The surface that this minibinder covered on its target, a Fis family transcriptional regulator from Paraburkholderia, was mainly one face of a helix and the loop after it. Leucine, threonine and alanines made the face largely nonpolar, with histidines and charged residues alongside. All structures and binding effects described here were computed, so they are plausible estimates rather than measurements.

Target sequence: MLLPLPAATVRALSLESHTALAAVIAGHATAPVVNRLFKTLYLTWFLQQGMGELPETEAFRSAEAALMLCSRCVREGREWRLAEAGRVALCHILALNDHLLACAPAHCHAEATRRLRKLATSRALGASSDLP

Starting binder, 65 residues: MTKKEAKKIIRKLQKKATEYKENKKNSNSKDIKEIIKMIIKVYKAFKDDPDIVDSLRAIVKILEA

Computed backbone of the complex, before any changes:
Amino acid sequence: MLLPLPAATVRALSLESHTALAAVIAGHATAPVVNRLFKTLYLTWFLQQGMGELPETEAFRSAEAALMLCSRCVREGREWRLAEAGRVALCHILALNDHLLACAPAHCHAEATRRLRKLATSRALGASSDLP
Amino acid sequence: MTKKEAKKIIRKLQKKATEYKENKKNSNSKDIKEIIKMIIKVYKAFKDDPDIVDSLRAIVKILEA
């Protein structure tokens, strides 16, 4: 049976992601907040692939670039504001994530989560300094 | 924190988020940080309550606009 994710799980994941984005938009970026958005970004990418959707490569690259810059500024203690292009890309990715979570069979989400965990492990030696 | 207290906080946060959006011209960054901090606090206490979580999502949507 290809059951979807429980609605409560989808709502919680969506709230966590959107709250993190609101914090970044407001200029209140911290390492946990930025890490949350990286997880959502890569989970969205893996989930999109696992569901056979055409990749949103440009939006993904723009969102990733914005998060990498934000992460660097947070690590260096510098003030930073999310550029409009980055905000648009991140809003788009989160909207896509909301859509995919609502549609995804639970096994697709489990596979995407496993790939995210594997990615995080491969970056573990420099995980908190996740810069390009 | 009780559910009744959380609902009172949510109503205050909705007002503050709306006022923040309407007065963005010279909005204090301290105000937005406190709104976000309180959203997170309520979420952590009631993450399994769909009514509370939905209410928090509505507040976040105001801030994202």

From the binder's second helix, Ile32, Lys33, Ile36 and Ile40 lay against target Ala26, His28, Ala23 and Thr19 respectively, while Tyr43 reached target Leu15 and Glu16. From its third helix, Val53, Leu56 and Arg57 gathered around target Leu15, and Val60, Leu63 and Glu64 covered target His18, Thr19 and Ala22. This design was the first running best.

The first change, Y43D, was predicted to make the binder bind better. Binder Tyr43 had rested on target Leu15 and Glu16 and hydrogen-bonded to the latter, whereas Asp43 kept only the Leu15 contact. Lost contacts do not explain a gain, although the bulky ring may have fitted poorly here. Y43D was carried forward.

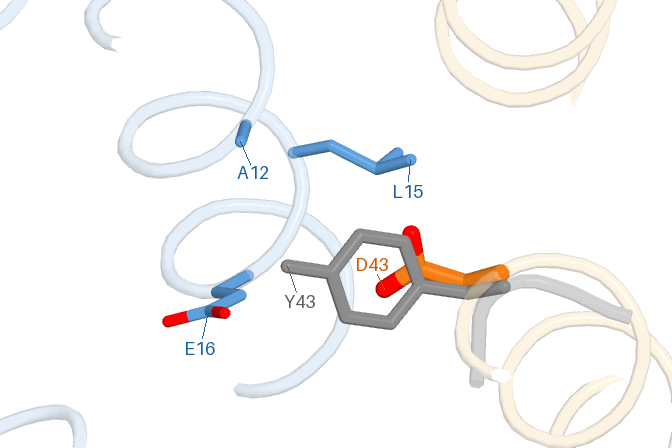
Y43D beside target Ala12, Leu15 and Glu16, with the old side chain in gray, the new one in orange and target residues in blue. Each close-up shows one of several predicted models, with close polar atoms joined by dashes; the text follows the consensus of the predictions, so the two can differ.

With I32Y+P50Q+D54Q, predicted binding was greatly reduced. Binder Ile32 had leaned on target Ala26, while Pro50 and Asp54 in the binder's third helix had only grazed target Arg11. The new design could not be placed reliably on the target, so its contacts were unknown and no single change could be blamed. None was kept.

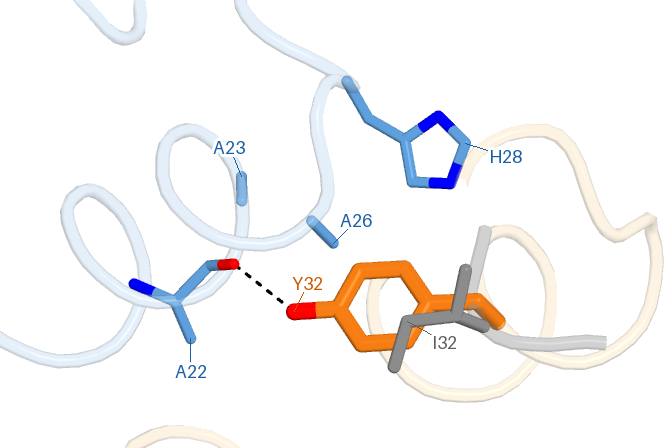
I32Y with target Ala22, Ala23, Ala26 and His28.

The design carrying K33S+I36Y+E64F was predicted to bind far more weakly. Binder Lys33 had met target His28, Ile36 had covered target Ala22 and Ala23, and Glu64 had hydrogen-bonded to target His18. Aromatic rings may have been too large where the helices came close, but there was no trustworthy complex in which to check. The running best stood.

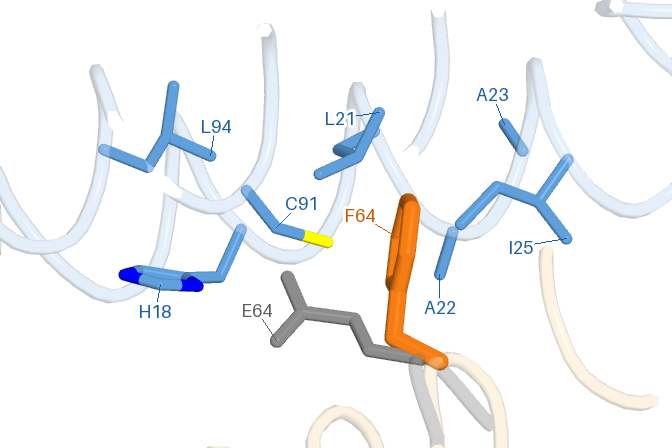
E64F overlaid on the earlier design's pose, with target His18, Leu21, Ala22, Ala23, Ile25, Cys91 and Leu94.

I32F+K47F underperformed the running best in silico. Binder Phe32 spread beyond target Ala26 to Ala22, Ala23 and His28, but binder Ile36 lost target Ala23 and binder Val60 lost target Thr19. In a binder loop, Lys47 had brushed target Ala12, and Phe47 found no lasting partner. The ring at 32 may have gained its contacts at its neighbours' expense. Both changes were dropped.

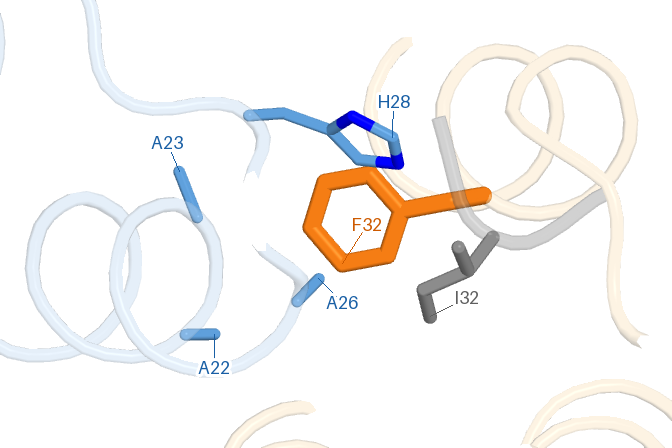
I32F among target Ala22, Ala23, Ala26 and His28.

Next came P50Q+E64Q, which was predicted to bind worse. Binder Gln50 skimmed target Arg11 just as the proline had. Binder Gln64 retained the packing and hydrogen bond with target His18 and added a hydrogen bond to that residue's backbone. The contacts therefore did not account for the decline, and the pair was set aside.

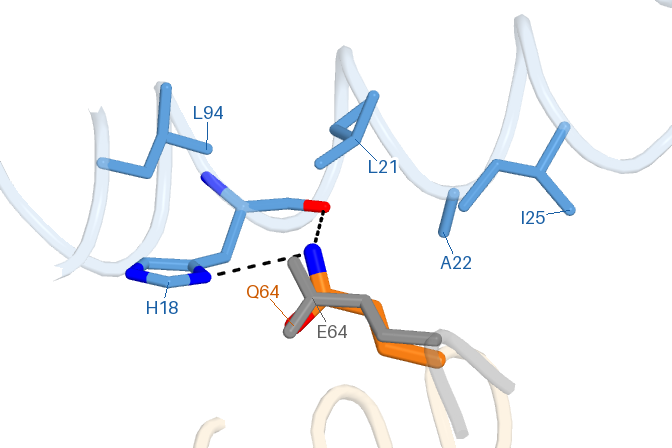
E64Q near target His18, Leu21, Ala22, Ile25 and Leu94.

For I39A+E64M, predicted binding was sharply reduced. Binder Ile39 had made only marginal contact with target Thr19, though it may have helped support the binder's own fold. Methionine at 64 removed the carboxylate that had bonded to target His18. No dependable complex emerged to separate these possibilities, and neither change was retained.

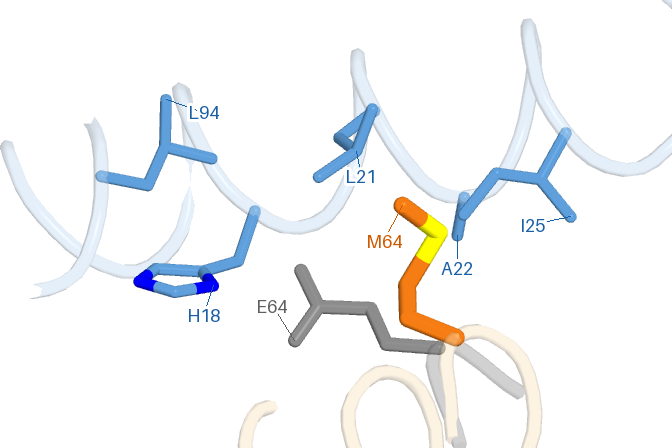
E64M superimposed on the earlier design's pose, with target His18, Leu21, Ala22, Ile25 and Leu94.

The design with L56V alone was predicted to bind more weakly. Both leucine and valine at this third-helix position of the binder touched target Leu15. Valine is shorter and less favourable in a helix, so it may have made the same contact less snugly. Binder Leu56 stayed.

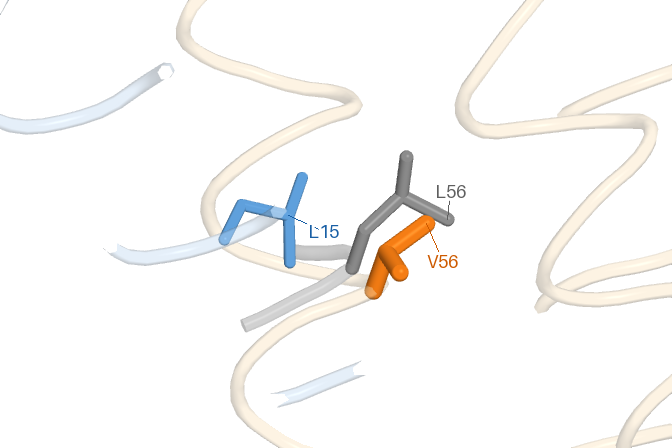
L56V opposite target Leu15.

K12I+K33L+E64A+A65M underperformed by a wide margin in silico. Binder Lys33 and Glu64 had engaged target His28 and His18 respectively. Lys12, in the binder's first helix, had no stable target contact, and the terminal Ala65 scarcely reached target Arg87. With the new binding arrangement uncertain, the cause remained open, and the whole set was discarded.

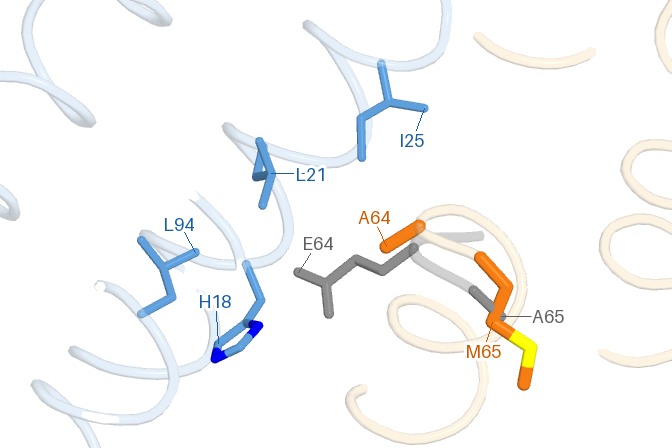
E64A+A65M with target His18, Leu21, Ile25 and Leu94.

With R57I+E64S, the binder was predicted to bind far more tightly. In the running best, binder Arg57 had lain against target His18 and formed a salt bridge with target Asp98; Ile57 instead settled on target Arg11 and Leu15. Binder Ser64 gave up target His18 for contact with target Leu21 and a backbone hydrogen bond to target Arg87.

Elsewhere, binder Ser29 gained a backbone hydrogen bond to target His28, Val60 reached target Leu15, and Lys61 met target His18. Replacing two long, charged side chains may have let the binder sit closer, with isoleucine suiting the nonpolar patch, but neither change was tested alone. This design became the running best.

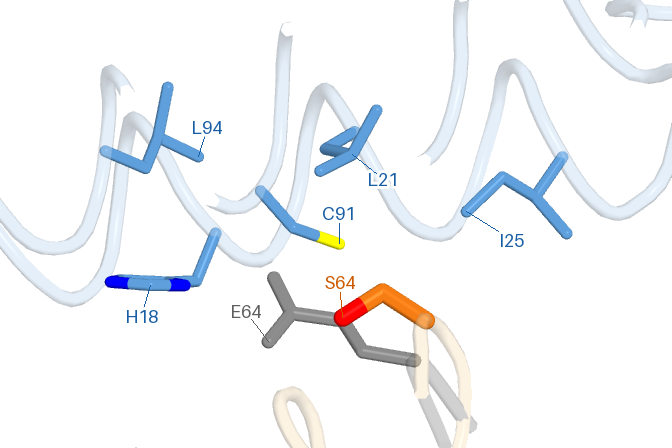
E64S beside target His18, Leu21, Ile25, Cys91 and Leu94.

S29E+I32A+L56R+L63V was predicted to bind much worse. The original binder residues had contacted target His28, Ala26, Leu15 and Ala22, in that order, and their replacements gave no credible placement. Putting a charge against target Leu15 while trimming nonpolar side chains elsewhere was a plausible cause. The changes were not kept.

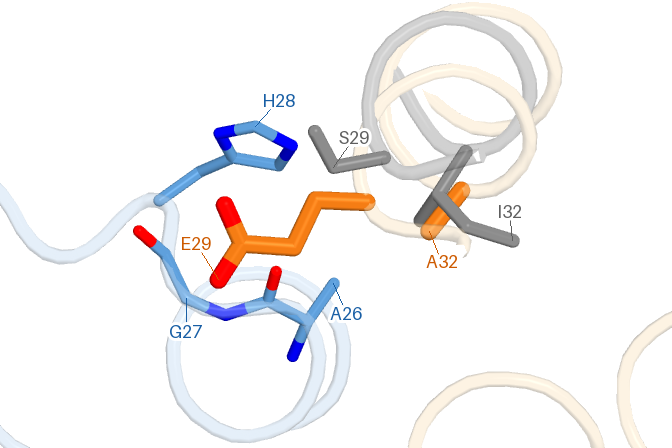
S29E+I32A overlaid on the earlier design's pose, with target Ala26, Gly27 and His28.

After N26K, predicted binding was essentially unchanged. Neither asparagine nor lysine at this binder loop position held a steady contact with the target, which probably explained why the added charge mattered so little. The running best kept Asn26.

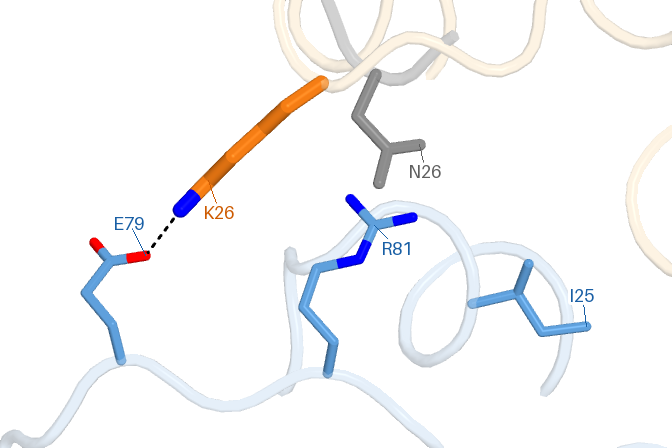
N26K with target Ile25, Glu79 and Arg81.

The combination N26H+S29T+I32N+I36A greatly underperformed in silico. Binder His26 stayed clear of the target, and Thr29 touched target His28 without the serine's backbone hydrogen bond. Binder Asn32 shifted from target Ala26 to His28, while Ala36 no longer reached target Ala22 or Ala23.

Binder Lys33, Val60 and Leu63 also lost target His28, Leu15 and Ala22 respectively, although binder Ala65 gained a backbone hydrogen bond to target Arg87. Removing the nonpolar cover over the target's alanines may have loosened the whole interface. The design was dropped.

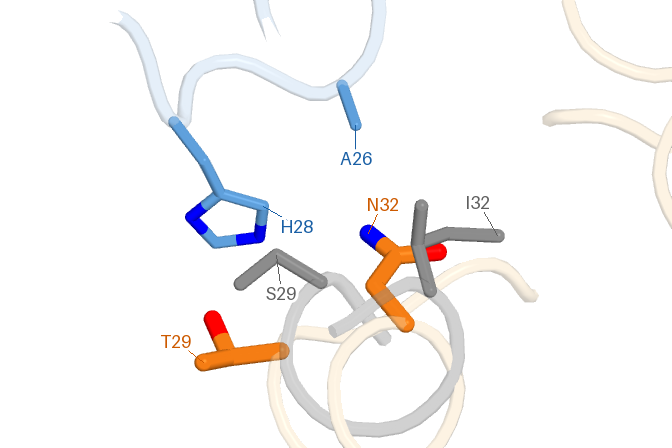
S29T+I32N near target Ala26 and His28.

The design with I39A+L56E+I57E was predicted to bind far worse. Binder Leu56 and Ile57 had both pressed against target Leu15, with Ile57 also meeting target Arg11, while binder Ile39 had lightly brushed target Leu15 and Thr19. The new contacts could not be modelled reliably. A glutamate might have paired with the arginine, but two carboxylates beside a leucine would probably have been costly to withdraw from water. All three changes were left behind.

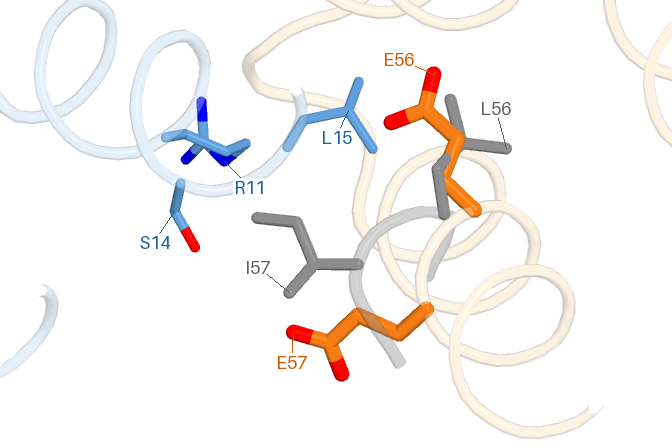
L56E+I57E beside target Arg11, Ser14 and Leu15.

With I36V on its own, predicted binding was reduced. Binder Ile36 had sat against target Ala22 and Ala23, whereas valine only grazed target Thr19 and Ala22. Alanines project very little from a helix, so the binder apparently needed isoleucine's extra carbon to reach them. A new backbone hydrogen bond from binder Ala65 to target Arg87 did not make up the difference, and Ile36 was retained.

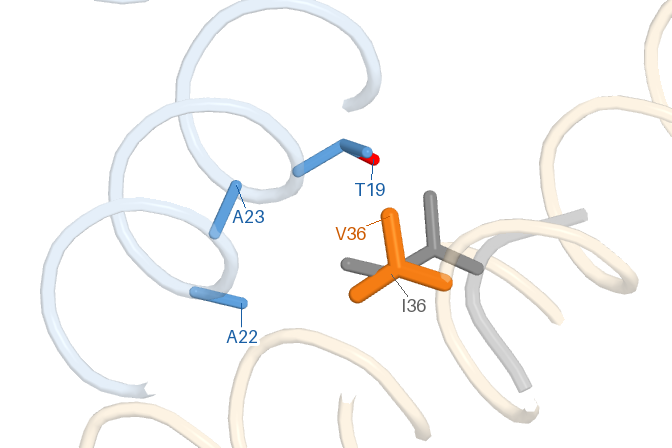
I36V facing target Thr19, Ala22 and Ala23.

For V53Y+V60H, predicted binding was greatly reduced. Binder Val53 had rested on target Arg11, and binder Val60 had occupied the middle of the interface, against target Leu15, His18 and Thr19. Swapping these compact side chains for rings may have wedged the helices apart, although no convincing complex was available to confirm it. The running best kept both valines.

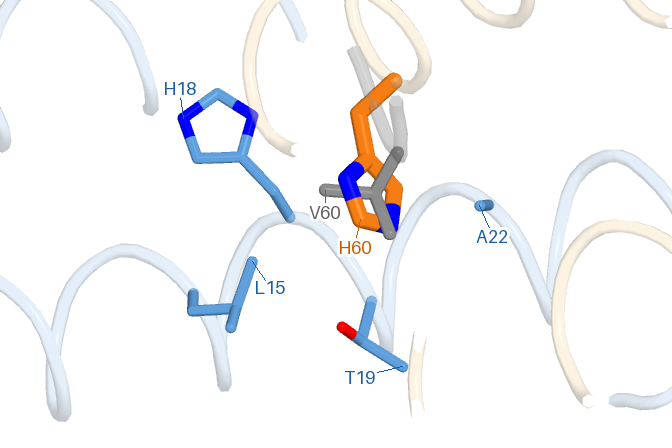
V60H among target Leu15, His18, Thr19 and Ala22.

I32V+P50A+V60A outperformed the running best in silico. Binder Val32 and Ala50 preserved the contacts with target Ala26 and Arg11 respectively, and binder Ala60 held on to target His18 and Thr19 while releasing Leu15. Meanwhile, binder Ile39 settled onto target Thr19 and binder Ile57 reached target Ser14. The smaller side chains may have allowed a closer approach, and alanine generally favours a helix, but the gain could not be assigned to any one change. All three were carried forward.

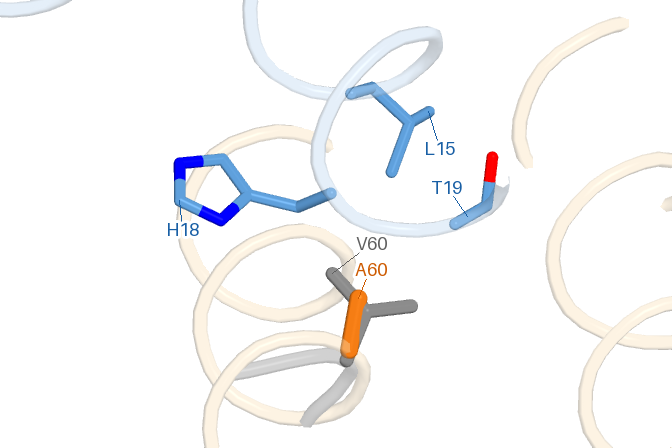
V60A opposite target Leu15, His18 and Thr19.

With K21A+K33L+D43N+A65L, predicted binding was improved. Binder position 21, in the first helix, had no lasting target partner before or after. Binder Leu33 stayed on target His28, Asn43 stayed on target Leu15, and Leu65 only skimmed target Arg87, as the alanine had. Elsewhere, binder Ile36 gained target Thr19 and binder Ile57 lost target Ser14. Such similar contacts did little to explain the result, though removing charges at 33 and 43 may have made those side chains easier to bury. This design became the running best.

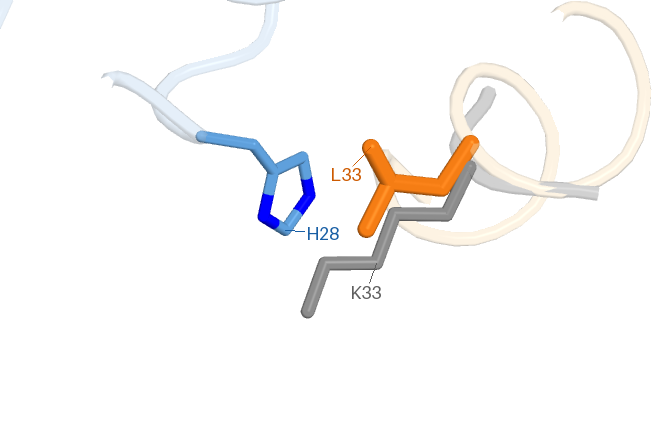
K33L beside target His28.

That design was also the best overall. It carried K21A+I32V+K33L+Y43N+P50A+R57I+V60A+E64S+A65L relative to the starting binder and was predicted to bind far better, with an interface that was modelled with confidence.

Final binder: MTKKEAKKIIRKLQKKATEYAENKKNSNSKDVLEIIKMIIKVNKAFKDDADIVDSLIAIAKILSL

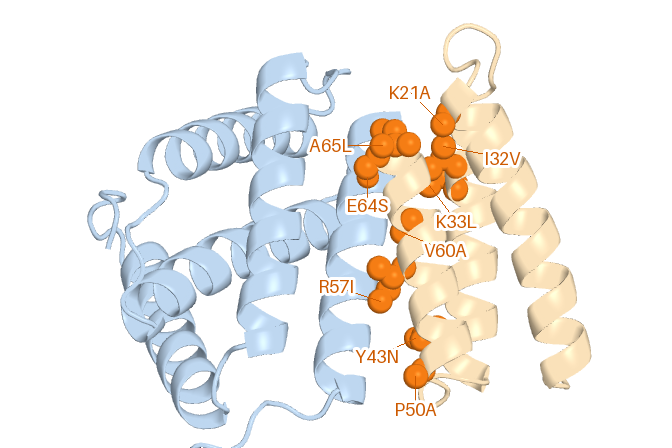
The whole final complex, with the target in pale blue, the binder in pale orange and the side chains that differ from the start as orange spheres.

Against this target, the predictions favoured two binder helices laying aliphatic side chains along the strip from target Leu15 to Ala26. Binder Ile39, Leu56 and Ile57 surrounded target Leu15, with binder Val53 alongside on target Arg11, while binder Val32, Ile36 and Leu63 covered the target's alanines. The evidence was clearest for binder Ile36 and Leu56, since shortening either one to valine was enough to reduce predicted binding.

Where the binder passed target His18, Thr19 and Leu21, the favoured designs used small residues, Ala60 and Ser64, though each arrived with other changes. At binder position 43, a short polar side chain was preferred to tyrosine. Polar contacts completed the final model: binder Ser29 hydrogen-bonded to target His28, the backbone of binder Ser64 bonded to target Arg87, and binder Lys61 formed a salt bridge with target Asp98.

The predictions disfavoured designs that put rings at binder positions 32, 36, 53, 60 or 64, placed charges at 56 and 57 beside target Leu15, or cut Ile36 or Ile39 back to alanine. Those warnings came from combined changes and so were less certain for any single position. Close nonpolar fit appeared to matter more than any one hydrogen bond or salt bridge, since designs that gave up such bonds could still be predicted to bind better.